Client: The target is a DUF1285 domain-containing protein from Parashewanella: MNKDNTAEAALRKMSSQVELCSEEVLFNIDSEGQWFYQNAPLPSKFARLFSGILKYIDQEYFLITPVEKVRVEVAAEPFKLVDYQLARDGSVNVTTSIGTEFHIESVKMFNIFDDKITCDLPNGLNASLNRACYYRYIEEFLA

The starting nanobody, numbered sequentially, is: DVQLQASGGGSVQAGGSLRLSCVASQNIIGSSISGWYRQVPGSQRERVALIFGRREKYAGSVEGRFTISRDNAKNSIYLQMNNLKPEDSAVYYCRAFLRGAYWGQGTQVTVSS

Consultant: All structures and binding outcomes here are computer predictions, not measurements.

Client: The first design is R54D/E56P/L98I/A101S. Of these binder residues, only Leu98 in CDR3 makes steady contact, against target Phe113. Which way would binding move?

Consultant: Downward, most likely. No reliable pose emerges, so the starting nanobody remains the current lead. Isoleucine may fit Phe113 less well, or proline may constrain CDR2, but the four substitutions can't be separated.

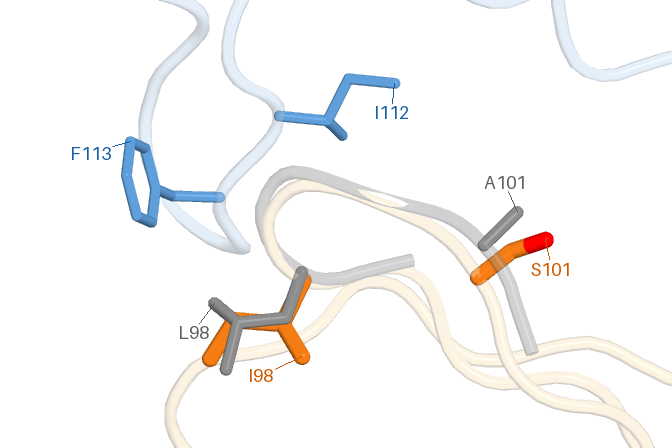
L98I and A101S near target Ile112 and Phe113, with old side chains gray, new ones orange and target residues blue. Each close-up shows one of several predicted models, with close polar atoms joined by dashes; the discussion ignores those that don't recur across predictions.

Client: In CDR1, Ile33 rests against target Ile112, Asp114, Ile138 and Leu142. In CDR2, Gly53 hydrogen-bonds to target Asp114, and Arg55 to target Tyr135. CDR3's Phe97 meets target Ile112 and Leu142. True or false: I33L/G53S/R55H/F97I boosts affinity.

Consultant: False; predicted affinity drops sharply, with no dependable pose. Reshaping two side chains on one hydrophobic patch may spoil their fit, though the CDR2 substitutions could also contribute.

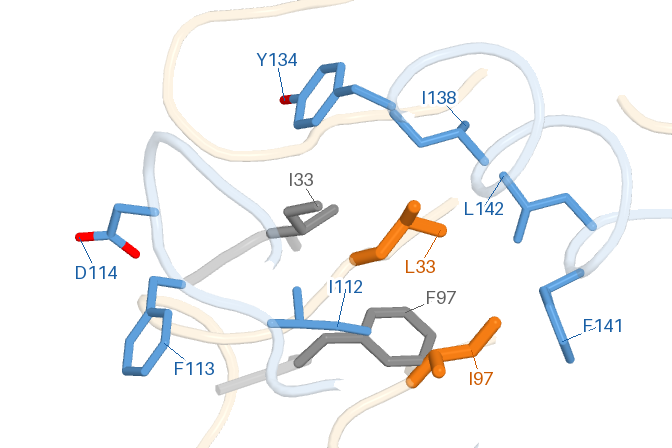
I33L and F97I beside target Ile112, Ile138 and Leu142.

Client: Do we lose affinity with S32A/F52L/R55K/R99Y? Ser32 grazes target Asp114, Phe52 lies against target Tyr134, Tyr135 and Ile138, and Arg55 bonds to that Tyr135. Arg99 touches target Phe113 and hydrogen-bonds to target Asn111 and Ile112.

Consultant: Yes, predicted affinity falls steeply, and the binder can't be placed reliably. Losing an aromatic ring and two arginines, which offer several hydrogen-bond donors each, may weaken both CDR2 and CDR3.

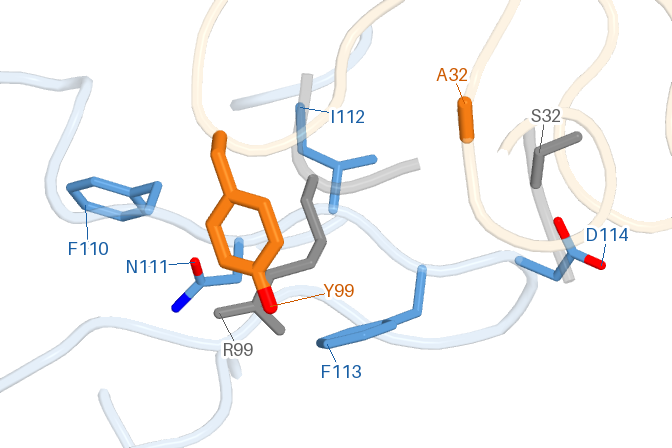
R99Y and S32A near target Asn111, Phe113 and Asp114.

Client: Should we expect improvement from F52Y/G53F/F97I/L98I? Phe52 and Gly53 meet the target's helix and Asp114 respectively, while Phe97 and Leu98 cover target Ile112, Leu142 and Phe113.

Consultant: No, expect a large decline, without a credible pose. A rigid ring replacing Gly53 might crowd the target's loop, and the two isoleucines, which branch near the backbone, might pack poorly.

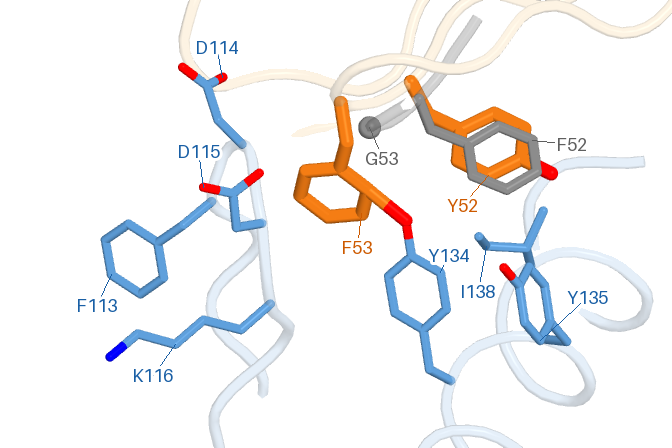
G53F and F52Y near target Asp114, Tyr134, Tyr135 and Ile138.

Client: Would F52Y/F97D help or hurt? Phe52 sits on the target's helix, and Phe97 on target Ile112 and Leu142.

Consultant: Hurt badly, the prediction says, and the pose is uncertain. Aspartate is the likelier cause, since burying a charge against hydrocarbon side chains is costly, but it isn't tested alone.

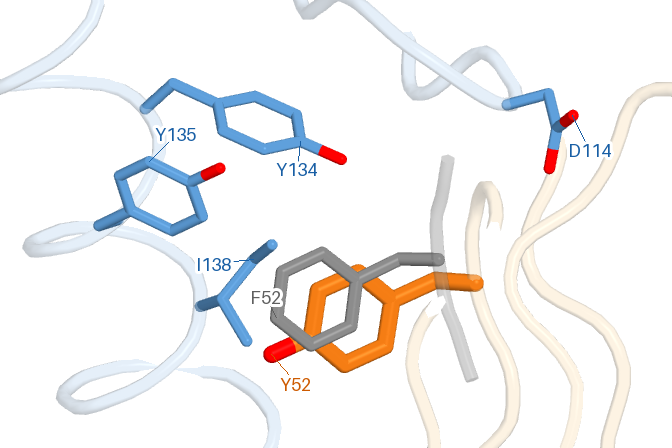
F52Y beside target Tyr134, Tyr135 and Ile138.

Client: Gly53 bonds to target Asp114 through its backbone, and Arg55 both packs against and bonds to target Tyr135. Does G53N/R55W disrupt association?

Consultant: Yes, predicted association is severely disrupted, leaving no trustworthy pose. Tryptophan may be unable to reproduce arginine's flexible reach, or asparagine may sit awkwardly beside the target's loop.

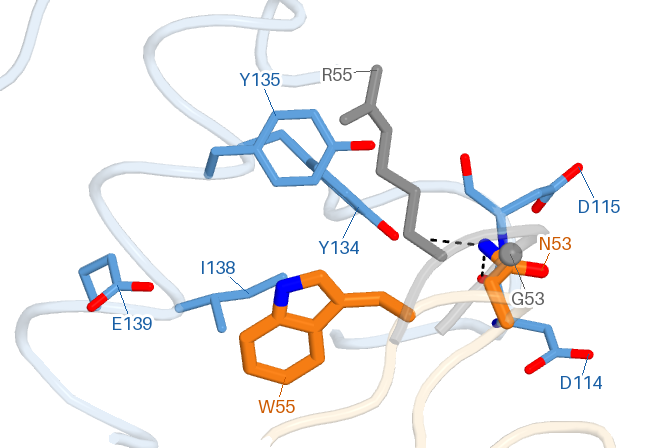
G53N and R55W near target Asp114 and Tyr135.

Client: Ile33 and Phe97 both touch target Ile112 and Leu142. Where would binding go with I33F/F97L?

Consultant: Far downward, most likely, with no firm placement. Both positions stay hydrophobic while the ring moves from one to the other, which suggests that this patch is selective about shape.

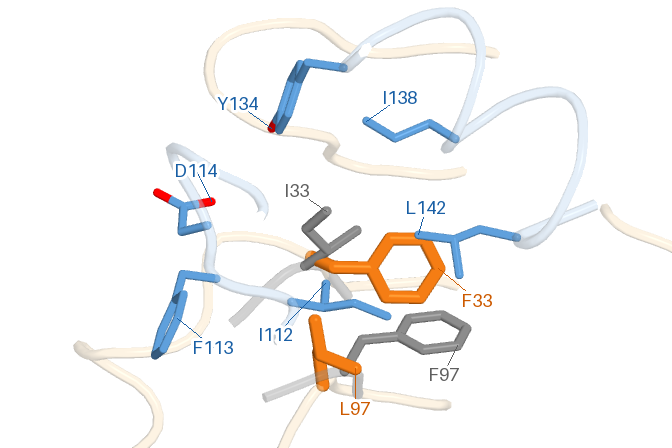
I33F and F97L, laid onto the earlier design's pose, near target Ile112, Ile138 and Leu142.

Client: True or false: G53Q/F97Y raises affinity. Gly53 offers only backbone bonds to target Asp114, and Phe97 covers target Ile112 and Leu142.

Consultant: True, predicted affinity goes up, and this becomes the current lead. Gln53 still bonds to target Asp114, now also packs against it and target Tyr134, and hydrogen-bonds to target Tyr135. Tyr97 keeps the old ring's contacts, while Ile33 loses touch with target Asp114. Glutamine's flexible, polar reach plausibly explains the gain, though the tyrosine could share the credit.

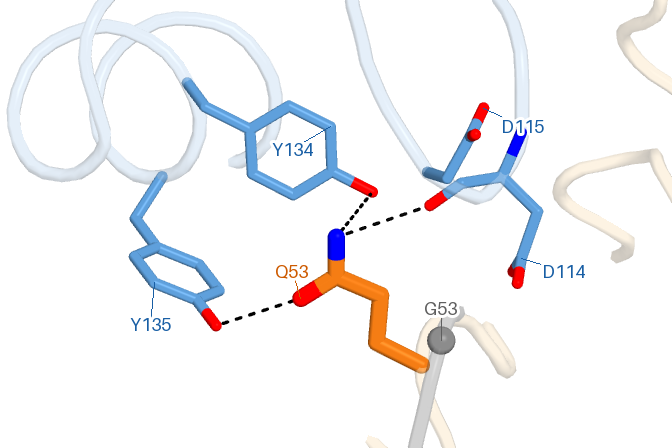
G53Q among target Asp114, Tyr134 and Tyr135.

Client: If we make F52L on that new lead, replacing the ring against target Tyr134, Tyr135 and Ile138, do we lose affinity?

Consultant: Yes, predicted affinity falls a long way, and no convincing pose remains. This substitution stands alone, so position 52 clearly matters in the model. Leucine probably lacks the broad, flat face needed against these helix residues.

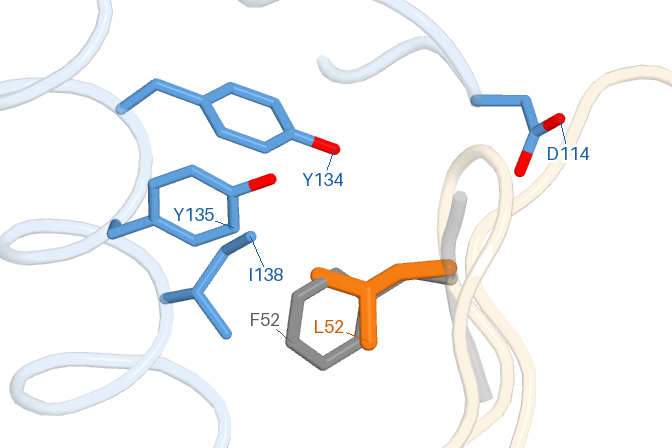
F52L beside target Tyr134, Tyr135 and Ile138.

Client: Arg55 now leans on target Tyr135, close to the like charge of target Arg131, and Leu98 touches target Phe113. Should R55Y/L98F improve the binder?

Consultant: No, expect a steep decline, with the pose unresolved. Any relief of charge repulsion seems insufficient. A rigid ring may substitute poorly for arginine, although Phe98's part is unknown.

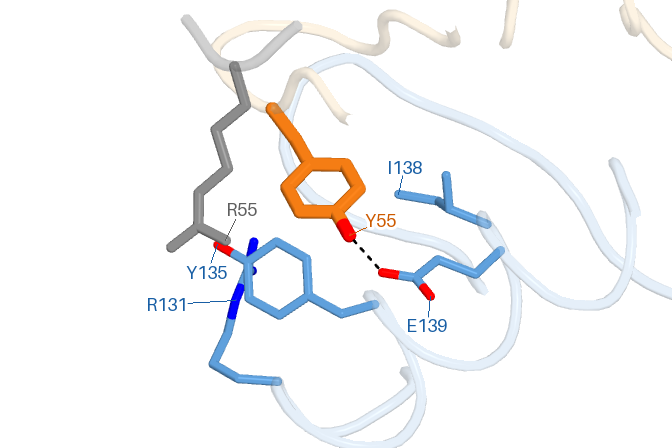
R55Y near target Arg131 and Tyr135.

Client: Would S31K/F52Y/L98Y/A101S help or hurt? Ser31 shares a backbone hydrogen bond with target Asp114, Phe52 lies on the target's helix, Leu98 meets target Phe113, and Ala101 has no lasting contact.

Consultant: Help, by prediction, and all four carry forward into the current lead. Lys31 keeps the backbone bond, Tyr52 touches target Tyr135 and Ile138, Tyr98 rests on target Phe113, and Ser101 stays clear. No new partner explains the gain, though pairing aromatic rings at position 98 might contribute. Tyr52 is evidently tolerated here, so the earlier losses involving it may reflect its companions.

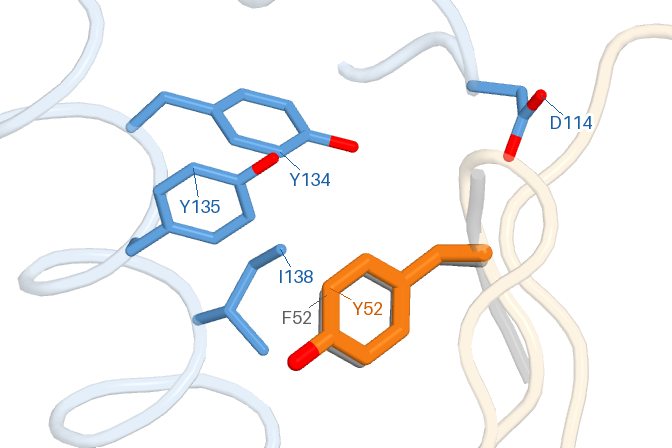
F52Y near target Tyr135 and Ile138.

Client: Does Y52F/Y97R disrupt association? Tyr52 contacts target Tyr135 and Ile138, and Tyr97 contacts target Ile112 and Leu142.

Consultant: Yes, heavily in the model, which finds no secure pose. Phe52 served in earlier leads, so suspicion falls on Arg97, which would bring a charge to the hydrophobic patch.

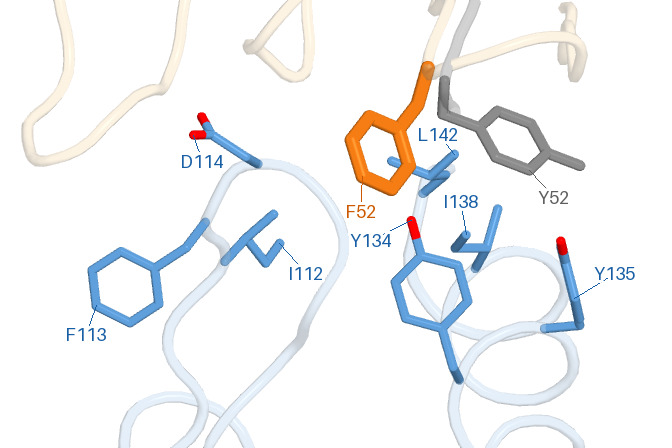
Y52F near target Tyr134, Tyr135 and Ile138.

Client: Gly30 brushes target Asp114, and Leu50 brushes target Ile138 and Leu142. Ile33 and Tyr97 pack around target Ile112 and Leu142. Which direction would G30A/I33L/L50I/Y97F take binding?

Consultant: Sharply downward, most likely, with no well-defined pose. Phe97 was workable before, and this is another loss involving Ile33. Its branching may matter, but the other substitutions cloud that inference.

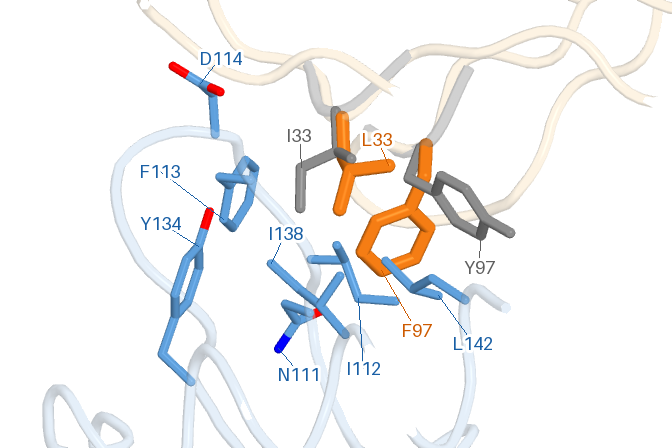
I33L and Y97F, overlaid on the earlier design's pose, near target Ile112, Ile138 and Leu142.

Client: Arg54 in CDR2 has no stable contact with the target. True or false: R54G boosts affinity.

Consultant: True, predicted affinity rises, making this the current lead. Gly54 has no steady contact either, but its neighbours adjust. Gln53 trades its bond to target Tyr135 for another to target Asp114, and Arg55 regains its bond to that tyrosine. Glycine's backbone freedom may let the loop settle better.

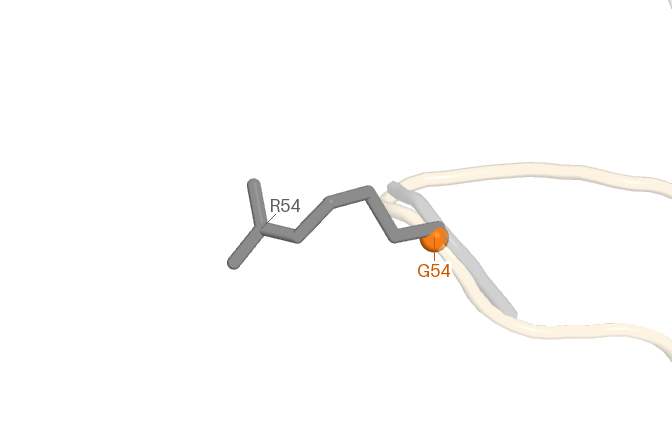
R54G, with no target residue close enough to draw.

Client: Do we lose affinity with G30L/Y52W? Gly30 skims target Asp114, and Tyr52 now contacts target Tyr134, Tyr135 and Ile138.

Consultant: Yes, a great deal, as modelled. Leu30 still only skims the target. Trp52 keeps target Tyr134 and Ile138 but loses Tyr135, while Gln53 picks up target Asp115 and drops a bond to the backbone of target Asp114. The larger ring may displace CDR2, though Leu30 could also be responsible.

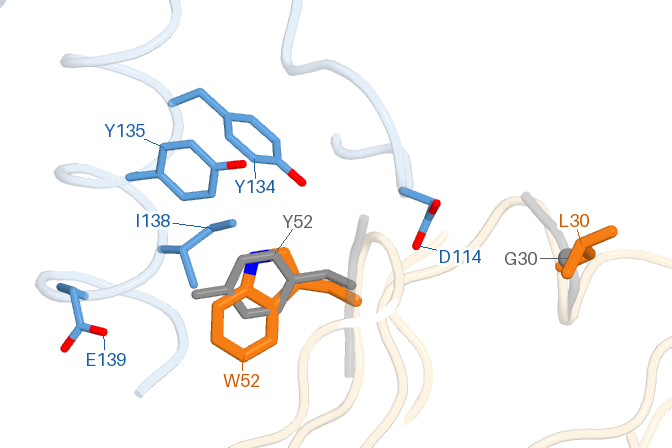
Y52W and G30L near target Asp114, Tyr134, Tyr135 and Ile138.

Client: Arg55 bonds to target Tyr135, and Tyr98 lies on target Phe113. Should we expect improvement from R55E/Y98S?

Consultant: No, expect a major decline, with no reliable pose. Serine offers little surface to the target's ring, and glutamate lacks arginine's hydrogen-bond donors, so both contacts may suffer.

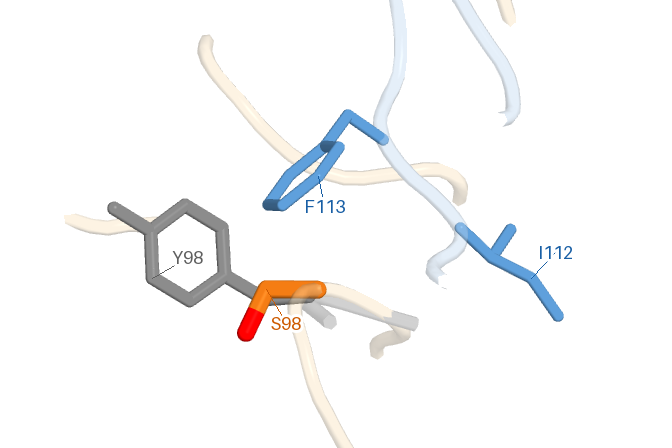
Y98S near target Ile112 and Phe113.

Client: Would G30L/Y97D help or hurt? Gly30 is at the fringe of target Asp114, and Tyr97 spans target Ile112 and Leu142.

Consultant: Hurt substantially, the model suggests. Leu30 adds no real contact, and Asp97 reaches target Ile112 but not Leu142. Gln53 loses two bonds to target Asp114 and gains one to target Tyr135. A short, charged side chain probably covers the patch poorly, although Leu30 again prevents a clean attribution.

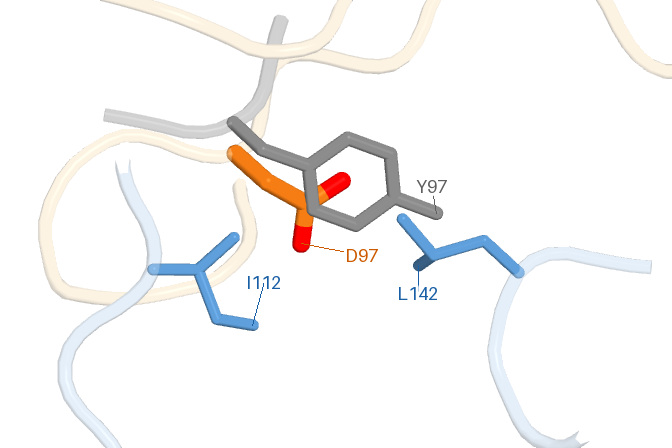
Y97D beside target Ile112 and Leu142.

Client: Does Y98V, replacing the ring against target Phe113, disrupt association?

Consultant: Yes, predicted association weakens. Val98 still touches target Phe113, but Gln53 loses a hydrogen bond to target Asp114. The smaller side chain probably gives less support, letting the interface shift.

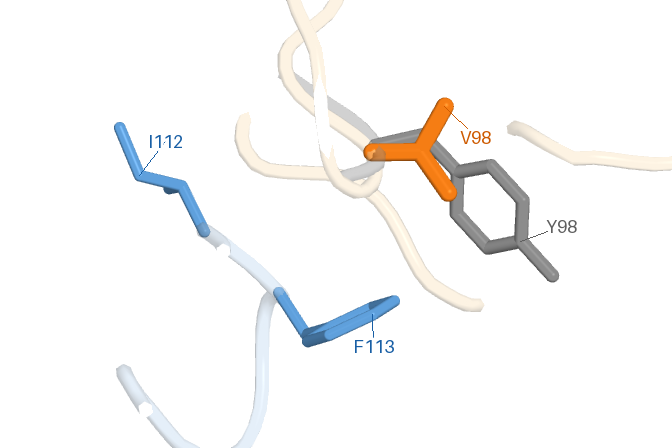
Y98V near target Ile112 and Phe113.

Client: Which design comes out best overall?

Consultant: The one carrying S31K/F52Y/G53Q/R54G/F97Y/L98Y/A101S. It is predicted to bind far better than the start, with moderate confidence in its interface. Its sequence is: DVQLQASGGGSVQAGGSLRLSCVASQNIIGKSISGWYRQVPGSQRERVALIYQGREKYAGSVEGRFTISRDNAKNSIYLQMNNLKPEDSAVYYCRAYYRGSYWGQGTQVTVSS

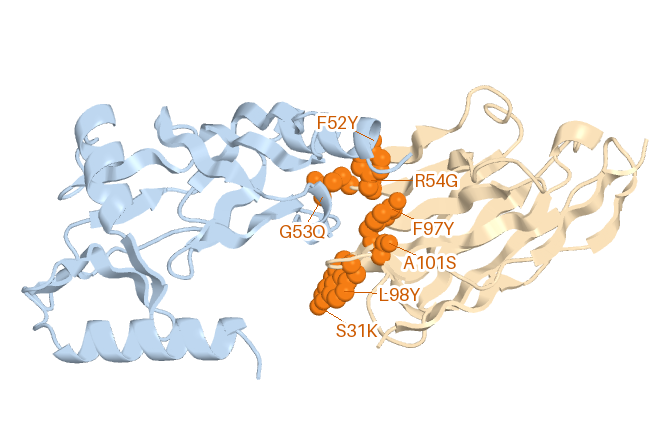
The final complex, with the target pale blue, the binder pale orange and side chains that differ from the start as orange spheres.

Client: What does this target want from a binder?

Consultant: The predictions favor well-fitted hydrophobic packing bordered by hydrogen bonds. Binder Ile33 and an aromatic ring at 97 cover the patch around target Ile112 and Leu142. Position 52 suits phenylalanine or tyrosine against target Tyr134, Tyr135 and Ile138, and position 98 prefers tyrosine to valine against target Phe113.

Target Asp114 is the polar anchor, held by binder Gln53, the backbone of residue 31 and a salt bridge from framework Arg70. Binder Arg55 engages target Tyr135, apparently helped by glycine at 54. Binder Arg99 pairs its backbone with target Ile112, while framework Tyr37 and Arg47 bond to the backbone of target Leu142.

The clearest things to avoid are leucine at 52 and valine at 98, each tested alone. The predictions also disfavor charged or aliphatic residues at 97, tryptophan at 52, and replacing Gly30, Ile33 or Arg55, though that evidence comes only from combined substitutions.